# Editing a nanobody against ribosomal protein uS5

The starting design is a nanobody that lays all three CDR loops against uS5, a protein of the small ribosomal subunit from Acidithiobacillus ferrooxidans.

Target sequence: MARENRDTQPNDGMQEKLIHINRVSKVVKGGRQFGFAALMVVGDGDGKVGFGRGKAKEVPAGIQKATDQARRWMTSIPLMRGGTIPYPVEGRHGAARVMLRPAPEGSGVIAGGAMRAVCEAVGLRNVVAKSLGSNNPINVVRATFDAFDKLISPQAIAMKRGKSLKEIRGQGGHDE

Starting nanobody: QVQLQESGGGLVQPGGSLRLSCAASGFIFSNLPMSWVRQAPGEGREWVSDISPDGSETFYADSVKGRFTIARDNVKNTLYLLMDSLKSDDTAVYYCARINLSRVINPKNLYAHWGQGTQVTVSS

The predicted pose of the binder on its target:
Amino acid sequence: MARENRDTQPNDGMQEKLIHINRVSKVVKGGRQFGFAALMVVGDGDGKVGFGRGKAKEVPAGIQKATDQARRWMTSIPLMRGGTIPYPVEGRHGAARVMLRPAPEGSGVIAGGAMRAVCEAVGLRNVVAKSLGSNNPINVVRATFDAFDKLISPQAIAMKRGKSLKEIRGQGGHDE
Amino acid sequence: QVQLQESGGGLVQPGGSLRLSCAASGFIFSNLPMSWVRQAPGEGREWVSDISPDGSETFYADSVKGRFTIARDNVKNTLYLLMDSLKSDDTAVYYCARINLSRVINPKNLYAHWGQGTQVTVSS
Repeated sequence: MARENRDTQPNDGMQEKLIHINRVSKVVKGGRQFGFAALMVVGDGDGKVGFGRGKAKEVPAGIQKATDQARRWMTSIPLMRGGTIPYPVEGRHGAARVMLRPAPEGSGVIAGGAMRAVCEAVGLRNVVAKSLGSNNPINVVRATFDAFDKLISPQAIAMKRGKSLKEIRGQGGHDE
Repeated sequence: QVQLQESGGGLVQPGGSLRLSCAASGFIFSNLPMSWVRQAPGEGREWVSDISPDGSETFYADSVKGRFTIARDNVKNTLYLLMDSLKSDDTAVYYCARINLSRVINPKNLYAHWGQGTQVTVSS
């Protein structure tokens, strides 16, 4: 909401994608109130991406709240020449499990549903993304961002320091 | 392995100033937003401030706006909180925190990693 400036500054490359809307209800004094929950992905097409969820009585307000949350928590992931990721990653949330793999230039975004929207918003042009578990769109987005976390964590640290990727161990998973 | 270490806390008189630091390692610091959160004795954790990955956007709780300044040095992988005009209500343990990318929509479980905290005490 702080980014809606009508002055002369263009919003270059910022993409706002609605992933999911669902009706919600809550119990209040005197009965139930109904509203909407929106799931949004926002990205600059150049490695910055975030997502958010917003609840409101009206759909446009819910979308705005979700967009504001997505913009507030934007993160950067490393994009390689050719619009791809540097190495394969997996992510999980709940029953959702996703796999993202680099793809050569010319392959396009081979992804369905919510994963495609996230990949497009972040600026991936050549990537394979597969859903290996639940296809619940909220959890698929969460799992995709869990996978992104692994692009900014131990494997990415080793690449930045020049270590071999084939020798990388998960920080928490391999100490015990 | 993600590590966050806060420092710079101490005892200061009301109206005084402190600069907190947080050394970060185990992740690409410049790619993530970072936060300061504080916890006063007997209370829950209270959000203080956020800063965007490149430092271009900053956000503050109303209780600290105009008095605190969040900053980061992406070369040194260090997060800062410059606290001016300190009040007794600012007495707390201050934590540097990193979000969980998959949980940004769950405010109660937003942060995956925390430092040990640094004590700030404001008393006359």

Numbering runs sequentially along each chain, with no antibody scheme. In CDR1, Ile28 and Asn31 form backbone hydrogen bonds with target Ile152 and Ser76, respectively. Binder Pro33, Asp50, Ile99, Val104 and Leu110 surround target Trp73, while CDR3's Leu101 rests against target Phe145 and Phe148. Salt bridges join binder Asp50 to target Arg72 and binder Arg98 to target Asp149.

All structures and binding effects here are computed, not measured, and may be mistaken. Each nanobody mutant is made from, and compared with, the best design so far, called the incumbent.

## Serine in place of Asn106

Problem: What does a smaller polar residue do here in CDR3?

Solution: Predicted affinity is essentially unchanged. Asparagine only grazes target Arg142, whereas serine hydrogen-bonds to it, but the bond brings no evident benefit. The incumbent stays.

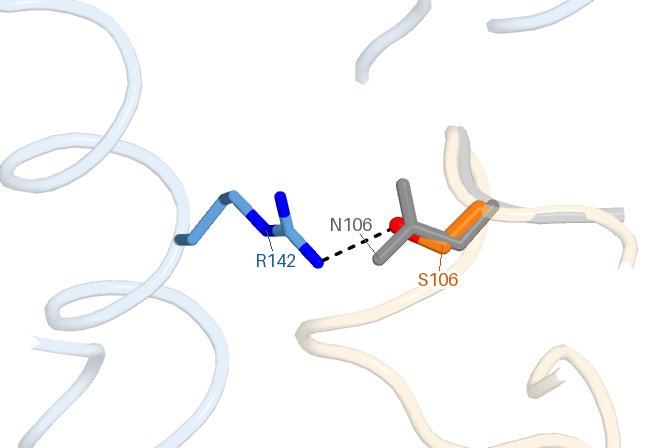
Serine in place of Asn106 beside target Arg142, with the old side chain gray, the new one orange and target residues blue. In every panel, a dashed line is a polar contact in that particular model; only those that persist from model to model count as bonds in the text.

## Arginine in place of Leu110

Problem: How does a positive charge fare at this hydrophobic CDR3 position?

Solution: Predicted affinity increases greatly, and this mutant becomes the incumbent. Arginine lies against target Trp73, as leucine does. Binder Ser102 gains a hydrogen bond to target His93, while binder Val104 loses its backbone bond to target Gln69. Attraction between the cation and the aromatic ring may help, but the contacts do not clearly explain so large a gain.

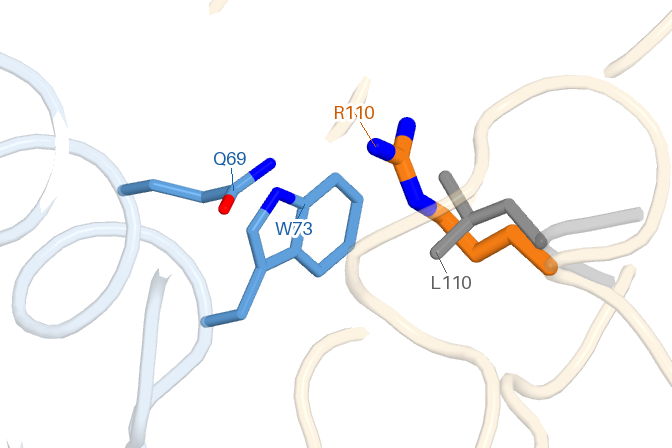
Arginine in place of Leu110, with target Gln69 and Trp73.

## Leucine in place of Ile28, alanine of Ser102, aspartate of Asn106 and glycine of Lys108

Problem: What follows from reshaping a CDR1 side chain while making CDR3 more negative?

Solution: Predicted affinity increases slightly, and all four edits are carried forward. Leu28 keeps the backbone bond to target Ile152 and also reaches target Pro78, Ala156 and Ile157. Ala102 gives up the bond to target His93 but bonds through its backbone to target Arg142, with which Asp106 forms a salt bridge. Binder Leu101 adds a backbone bond to target Asp149. Position 108 has no lasting contact either way. No single edit can take the credit.

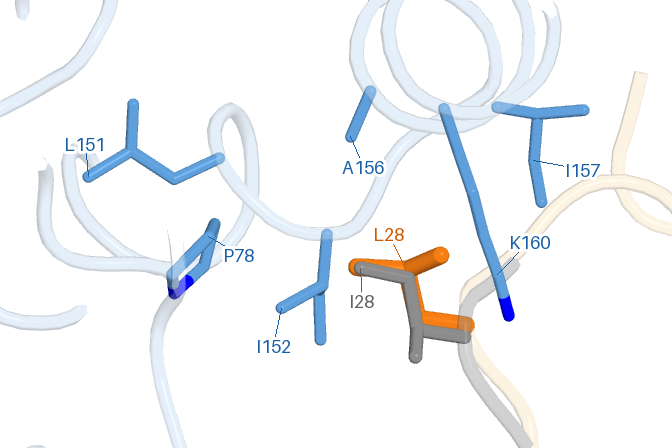
Leucine in place of Ile28, with target Pro78, Ile152, Ala156 and Ile157.

## Methionine in place of Gly26, tyrosine of Asp50, leucine of Ala102 and tryptophan of Asp106

Problem: What happens when all three loops gain bulk?

Solution: Predicted affinity decreases sharply, so the edits are dropped. The nanobody sits differently, with Tyr50 against target Ile21 and Val59, and Leu102 skimming the region around target Met14. Met26 and Trp106 find no stable partner. Losing the salt bridges to target Arg72 and Arg142 may contribute, as may crowding.

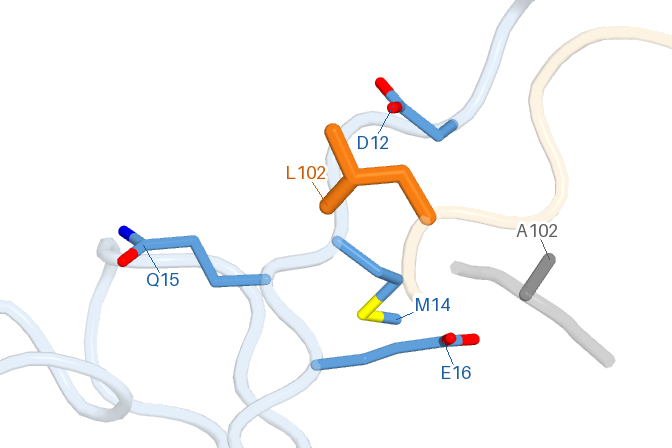
Leucine in place of Ala102 near target Asp12, Met14, Gln15 and Glu16, with the old binder overlaid on the new pose.

## Histidine in place of Arg98 and tryptophan of Ala102

Problem: How do two aromatic rings in CDR3 fare?

Solution: There is a large decrease in predicted affinity, and the incumbent stands. His98 trades the salt bridge with target Asp149 for a hydrogen bond to target Ser153, and binder Leu101 loses its bond to that aspartate too. Trp102 touches more than alanine does, adding target His93 and Phe145. The loosened hold on the aspartate may outweigh this, or the large ring may itself fit poorly.

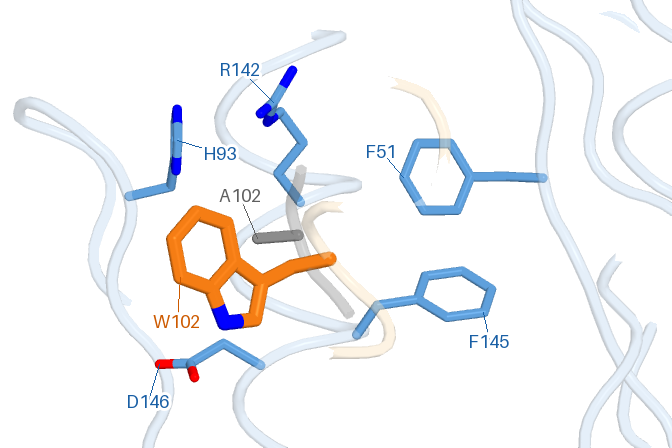
Tryptophan in place of Ala102, with target His93, Arg142, Phe145 and Asp146.

## Methionine in place of Pro33

Problem: Does a long, flexible side chain matter here in CDR1?

Solution: Predicted affinity holds about level, and proline stays. Both residues lean on target Trp73, suggesting that either nonpolar shape serves.

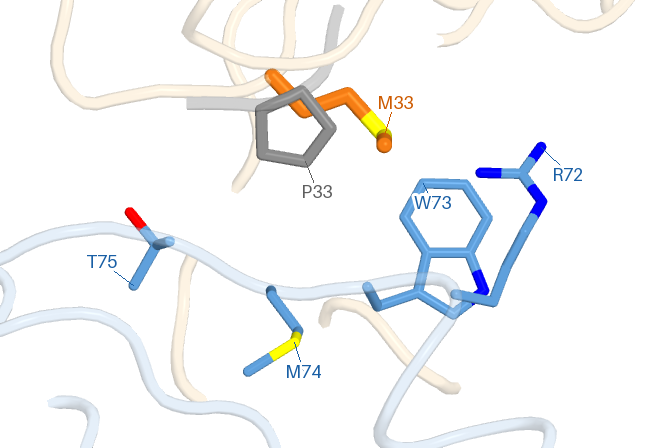
Methionine in place of Pro33, with target Trp73 and Thr75.

## Leucine in place of Arg110

Problem: What does restoring this original CDR3 residue do?

Solution: Predicted affinity hardly moves, and arginine remains. Leucine still meets target Trp73. Binder Val104 regains its backbone bond to target Gln69, while binder Ala102 loses its own to target Arg142. Arginine's earlier advantage therefore seems to depend on the surrounding sequence, and attraction to the ring cannot be the whole explanation.

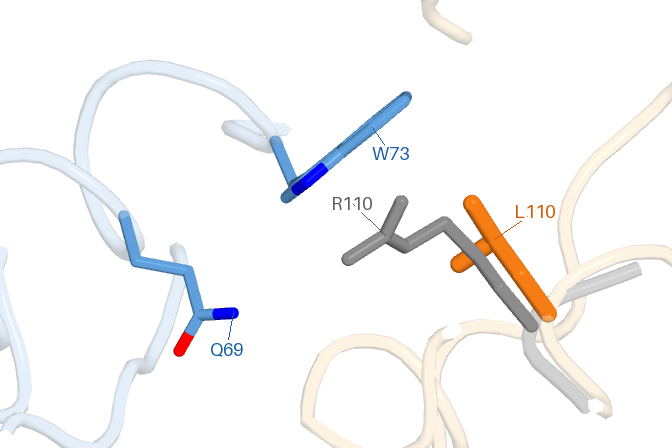
Leucine in place of Arg110, with target Gln69 and Trp73.

## Methionine in place of Val104

Problem: What comes of lengthening this hydrophobic CDR3 residue?

Solution: Predicted affinity stays about the same, so valine is retained. Methionine keeps target Phe51 and Trp73 and extends to target Gly50 and Phe145, while binder Ile105 leaves target Gly52. Wider contact need not mean a better fit.

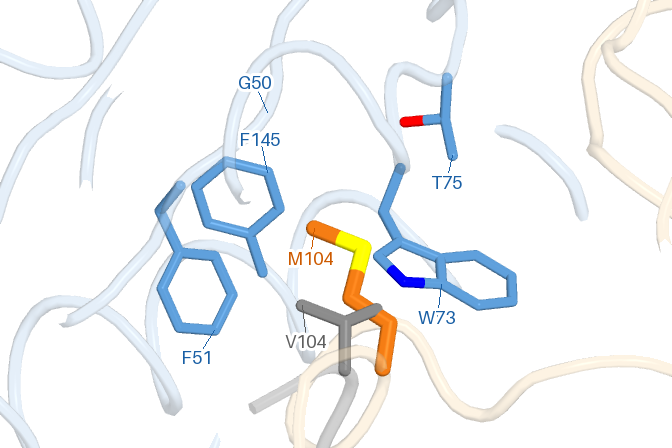
Methionine in place of Val104, with target Gly50, Phe51, Trp73 and Phe145.

## Glutamate in place of Ile99

Problem: How does a negative charge fare early in CDR3?

Solution: Predicted affinity decreases steeply, and the edit is discarded. Isoleucine rests on target Trp73, but the mutant cannot be placed reliably on the target. A plausible cause is the cost of stripping water from a carboxylate beside an aromatic surface.

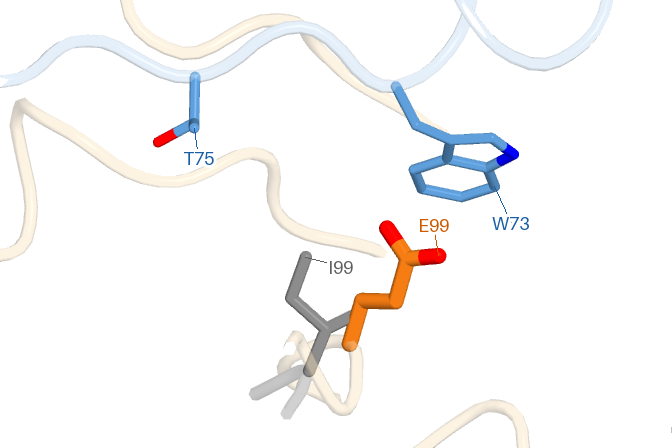
Glutamate in place of Ile99, with target Trp73 and Thr75.

## Serine in place of Glu57, proline of Ile99, threonine of Ile105 and leucine of Asn109

Problem: What is the net effect of these CDR2 and CDR3 edits?

Solution: Little changes in predicted affinity, and none is kept. Pro99 only brushes target Trp73. Thr105 loses target Arg53 but stays against target Phe51, Gly52 and Gln69 and hydrogen-bonds to target Arg142. Binder positions 57 and 109 make no lasting contact before or after. Gains and losses may cancel.

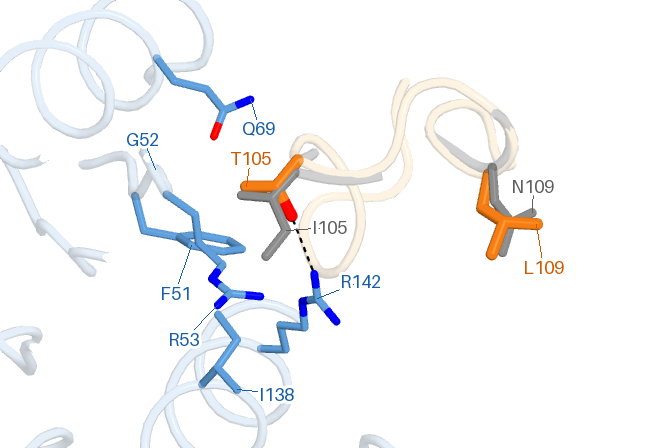
Threonine in place of Ile105 and leucine in place of Asn109, with target Phe51, Gln69 and Arg142.

## Valine in place of Leu28

Problem: What does a shorter hydrophobic side chain do in CDR1?

Solution: Predicted affinity decreases, so leucine stays. Valine preserves the backbone bond to target Ile152 and meets target Pro154, but loses target Pro78, Ala156 and Ile157. CDR3's backbone bonds to target Asp149 and Arg142 also disappear, so the cost may be spread across the interface.

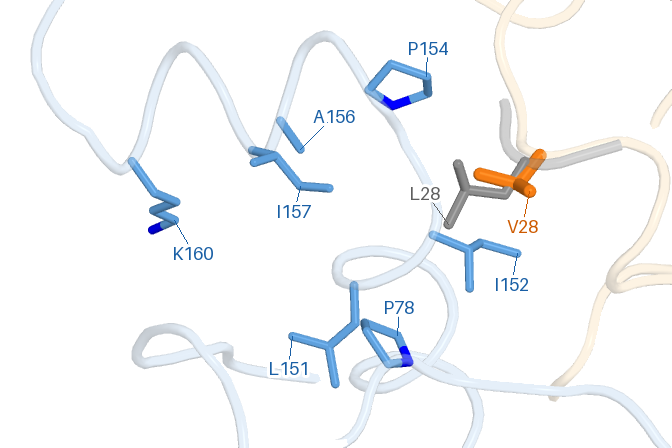
Valine in place of Leu28, with target Pro78, Ile152, Pro154 and Ile157.

## Threonine in place of Leu28

Problem: How does a polar residue of valine's size compare with leucine?

Solution: Predicted affinity is roughly unchanged, leaving the incumbent in place. Threonine also lacks leucine's nonpolar contacts, but adds a side-chain hydrogen bond to the backbone of target Ile152. That bond, which valine cannot make, may compensate.

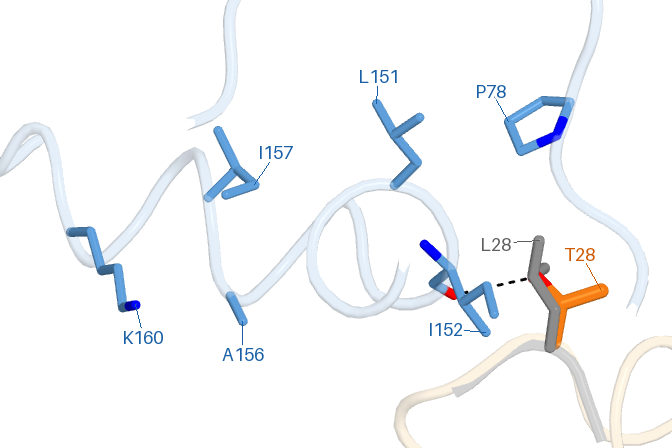
Threonine in place of Leu28, with target Pro78, Ile152 and Ala156.

## Proline in place of Ile99 and serine of Asn100

Problem: What happens with a rigid residue and a smaller neighbour in CDR3?

Solution: Predicted affinity increases, making this mutant the incumbent. Pro99 gives up isoleucine's contact with target Trp73, and both new residues merely graze target Asp149. Contacts elsewhere only diminish, so they do not explain the gain. Proline may favor a suitable loop shape, although the earlier mutant containing it shows no net benefit.

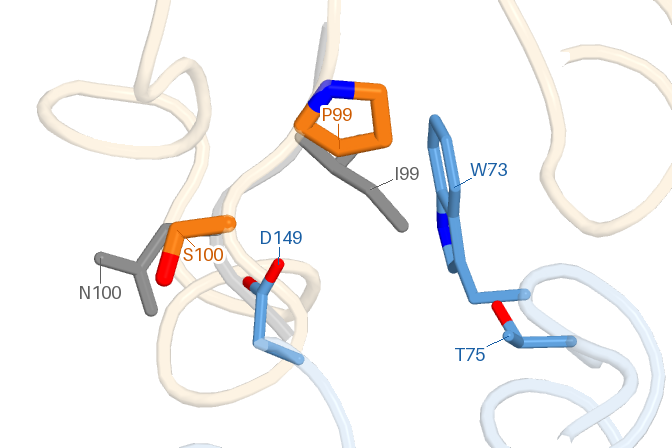
Proline in place of Ile99 and serine in place of Asn100, with target Trp73, Thr75 and Asp149.

## Threonine in place of Leu28, alanine of Pro53, glycine of Ile105 and valine of Arg110

Problem: What happens when side chains shrink in all three loops?

Solution: Predicted affinity decreases greatly, and the mutant is set aside. Gly105 loses target Phe51 and scarcely reaches target Gln69 and Arg142, while Val110 leaves target Trp73. Thr28 exchanges target Ile152 for a hydrogen bond to target Arg169, and Ala53, like proline, only skims target Met74. Binder Asp106 also loses its salt bridge. Reduced CDR3 contact is a plausible cause, though no edit is isolated.

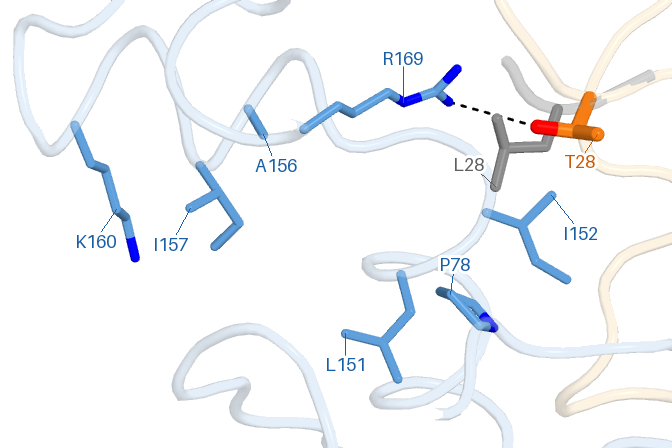
Threonine in place of Leu28, with target Ile152 and Arg169.

## Threonine in place of Leu28 and valine of Leu101

Problem: How do shorter, branched residues fare in CDR1 and CDR3 together?

Solution: A large decrease in predicted affinity follows, and both leucines stay. Thr28 bonds to target Ile152. Val101 retains target Thr75 and Phe145 but loses target Phe148 and the backbone bond to target Asp149. Since threonine alone is neutral in an earlier incumbent, valine's shorter reach is the likelier cause.

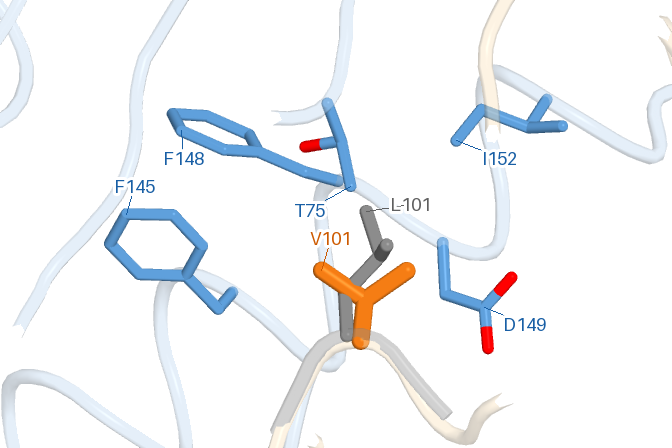
Valine in place of Leu101, with target Thr75, Phe145, Phe148 and Asp149.

## Asparagine in place of Ser100 and lysine of Gly108

Problem: What does returning these CDR3 positions to their starting residues do?

Solution: Predicted affinity decreases slightly, and the incumbent holds. Position 100 still grazes target Asp149, and position 108 still lacks a partner. However, binder Ala102 and Asp106 lose their hydrogen bond and salt bridge to target Arg142, suggesting an indirect effect through loop shape or charge.

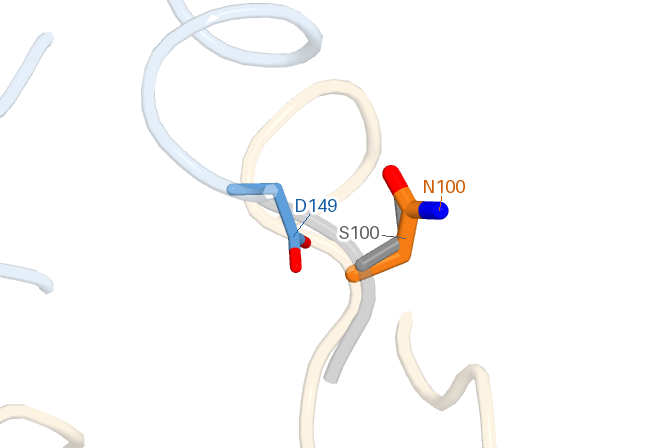
Asparagine in place of Ser100, with target Asp149.

## Serine in place of Gly26, threonine of Phe27, threonine of Asn31 and tryptophan of Arg110

Problem: What comes of adding hydroxyl groups to CDR1 and an aromatic ring to CDR3?

Solution: Predicted affinity decreases sharply, and the edits are rejected. No dependable binding arrangement emerges. In the incumbent, Gly26 and Phe27 touch the target only lightly, Asn31 hydrogen-bonds to the backbone of target Ser76, and Arg110 lies on target Trp73. Disturbing either of the last two could matter, but the effects cannot be separated.

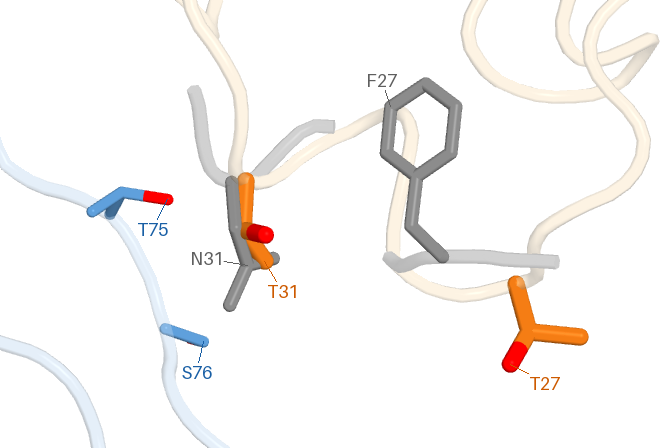
Threonines in place of Asn31 and Phe27 near target Thr75 and Ser76, with the old binder overlaid on the new pose.

## The resulting design and what this target wants

The best design overall is the mutant that introduces Pro99 and Ser100 together, inheriting Leu28, Ala102, Asp106, Gly108 and Arg110. Its predicted affinity is far above the starting design's, and its interface is modelled with confidence.

Final nanobody: QVQLQESGGGLVQPGGSLRLSCAASGFLFSNLPMSWVRQAPGEGREWVSDISPDGSETFYADSVKGRFTIARDNVKNTLYLLMDSLKSDDTAVYYCARPSLARVIDPGNRYAHWGQGTQVTVSS

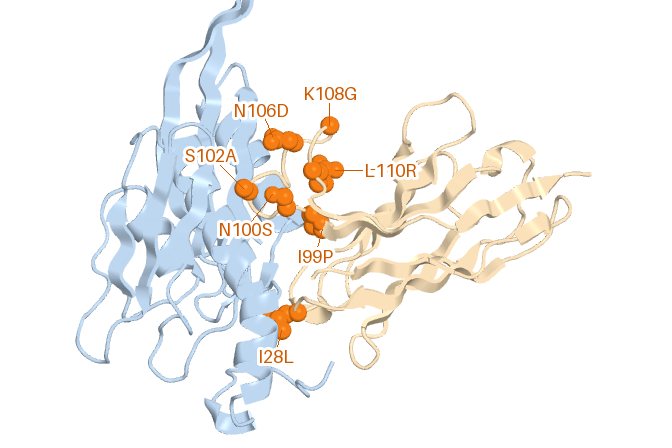
The final complex, with the target pale blue, the binder pale orange and side chains that differ from the start as orange spheres.

The predictions favor nonpolar cover for the target's aromatic residues: binder Leu101 on target Phe145 and Phe148, binder Ile105 on target Phe51, and binder Pro33, Val104 and either arginine or leucine at 110 around target Trp73. Around this core they favor complementary charges, with binder Asp50, Arg98 and Asp106 facing target Arg72, Asp149 and Arg142, respectively. These pairings are not tested individually.

In CDR1, the favored designs keep backbone bonds from positions 28 and 31 to target Ile152 and Ser76, with leucine or threonine preferred to valine at 28. In CDR3, they combine Pro99 and Ser100 with a small residue at 102.

The predictions argue against glutamate at binder position 99, and against combinations that remove salt bridges while enlarging 102, shorten Leu101, or pare back 105 and 110. Extra contacts alone do not reliably increase predicted affinity.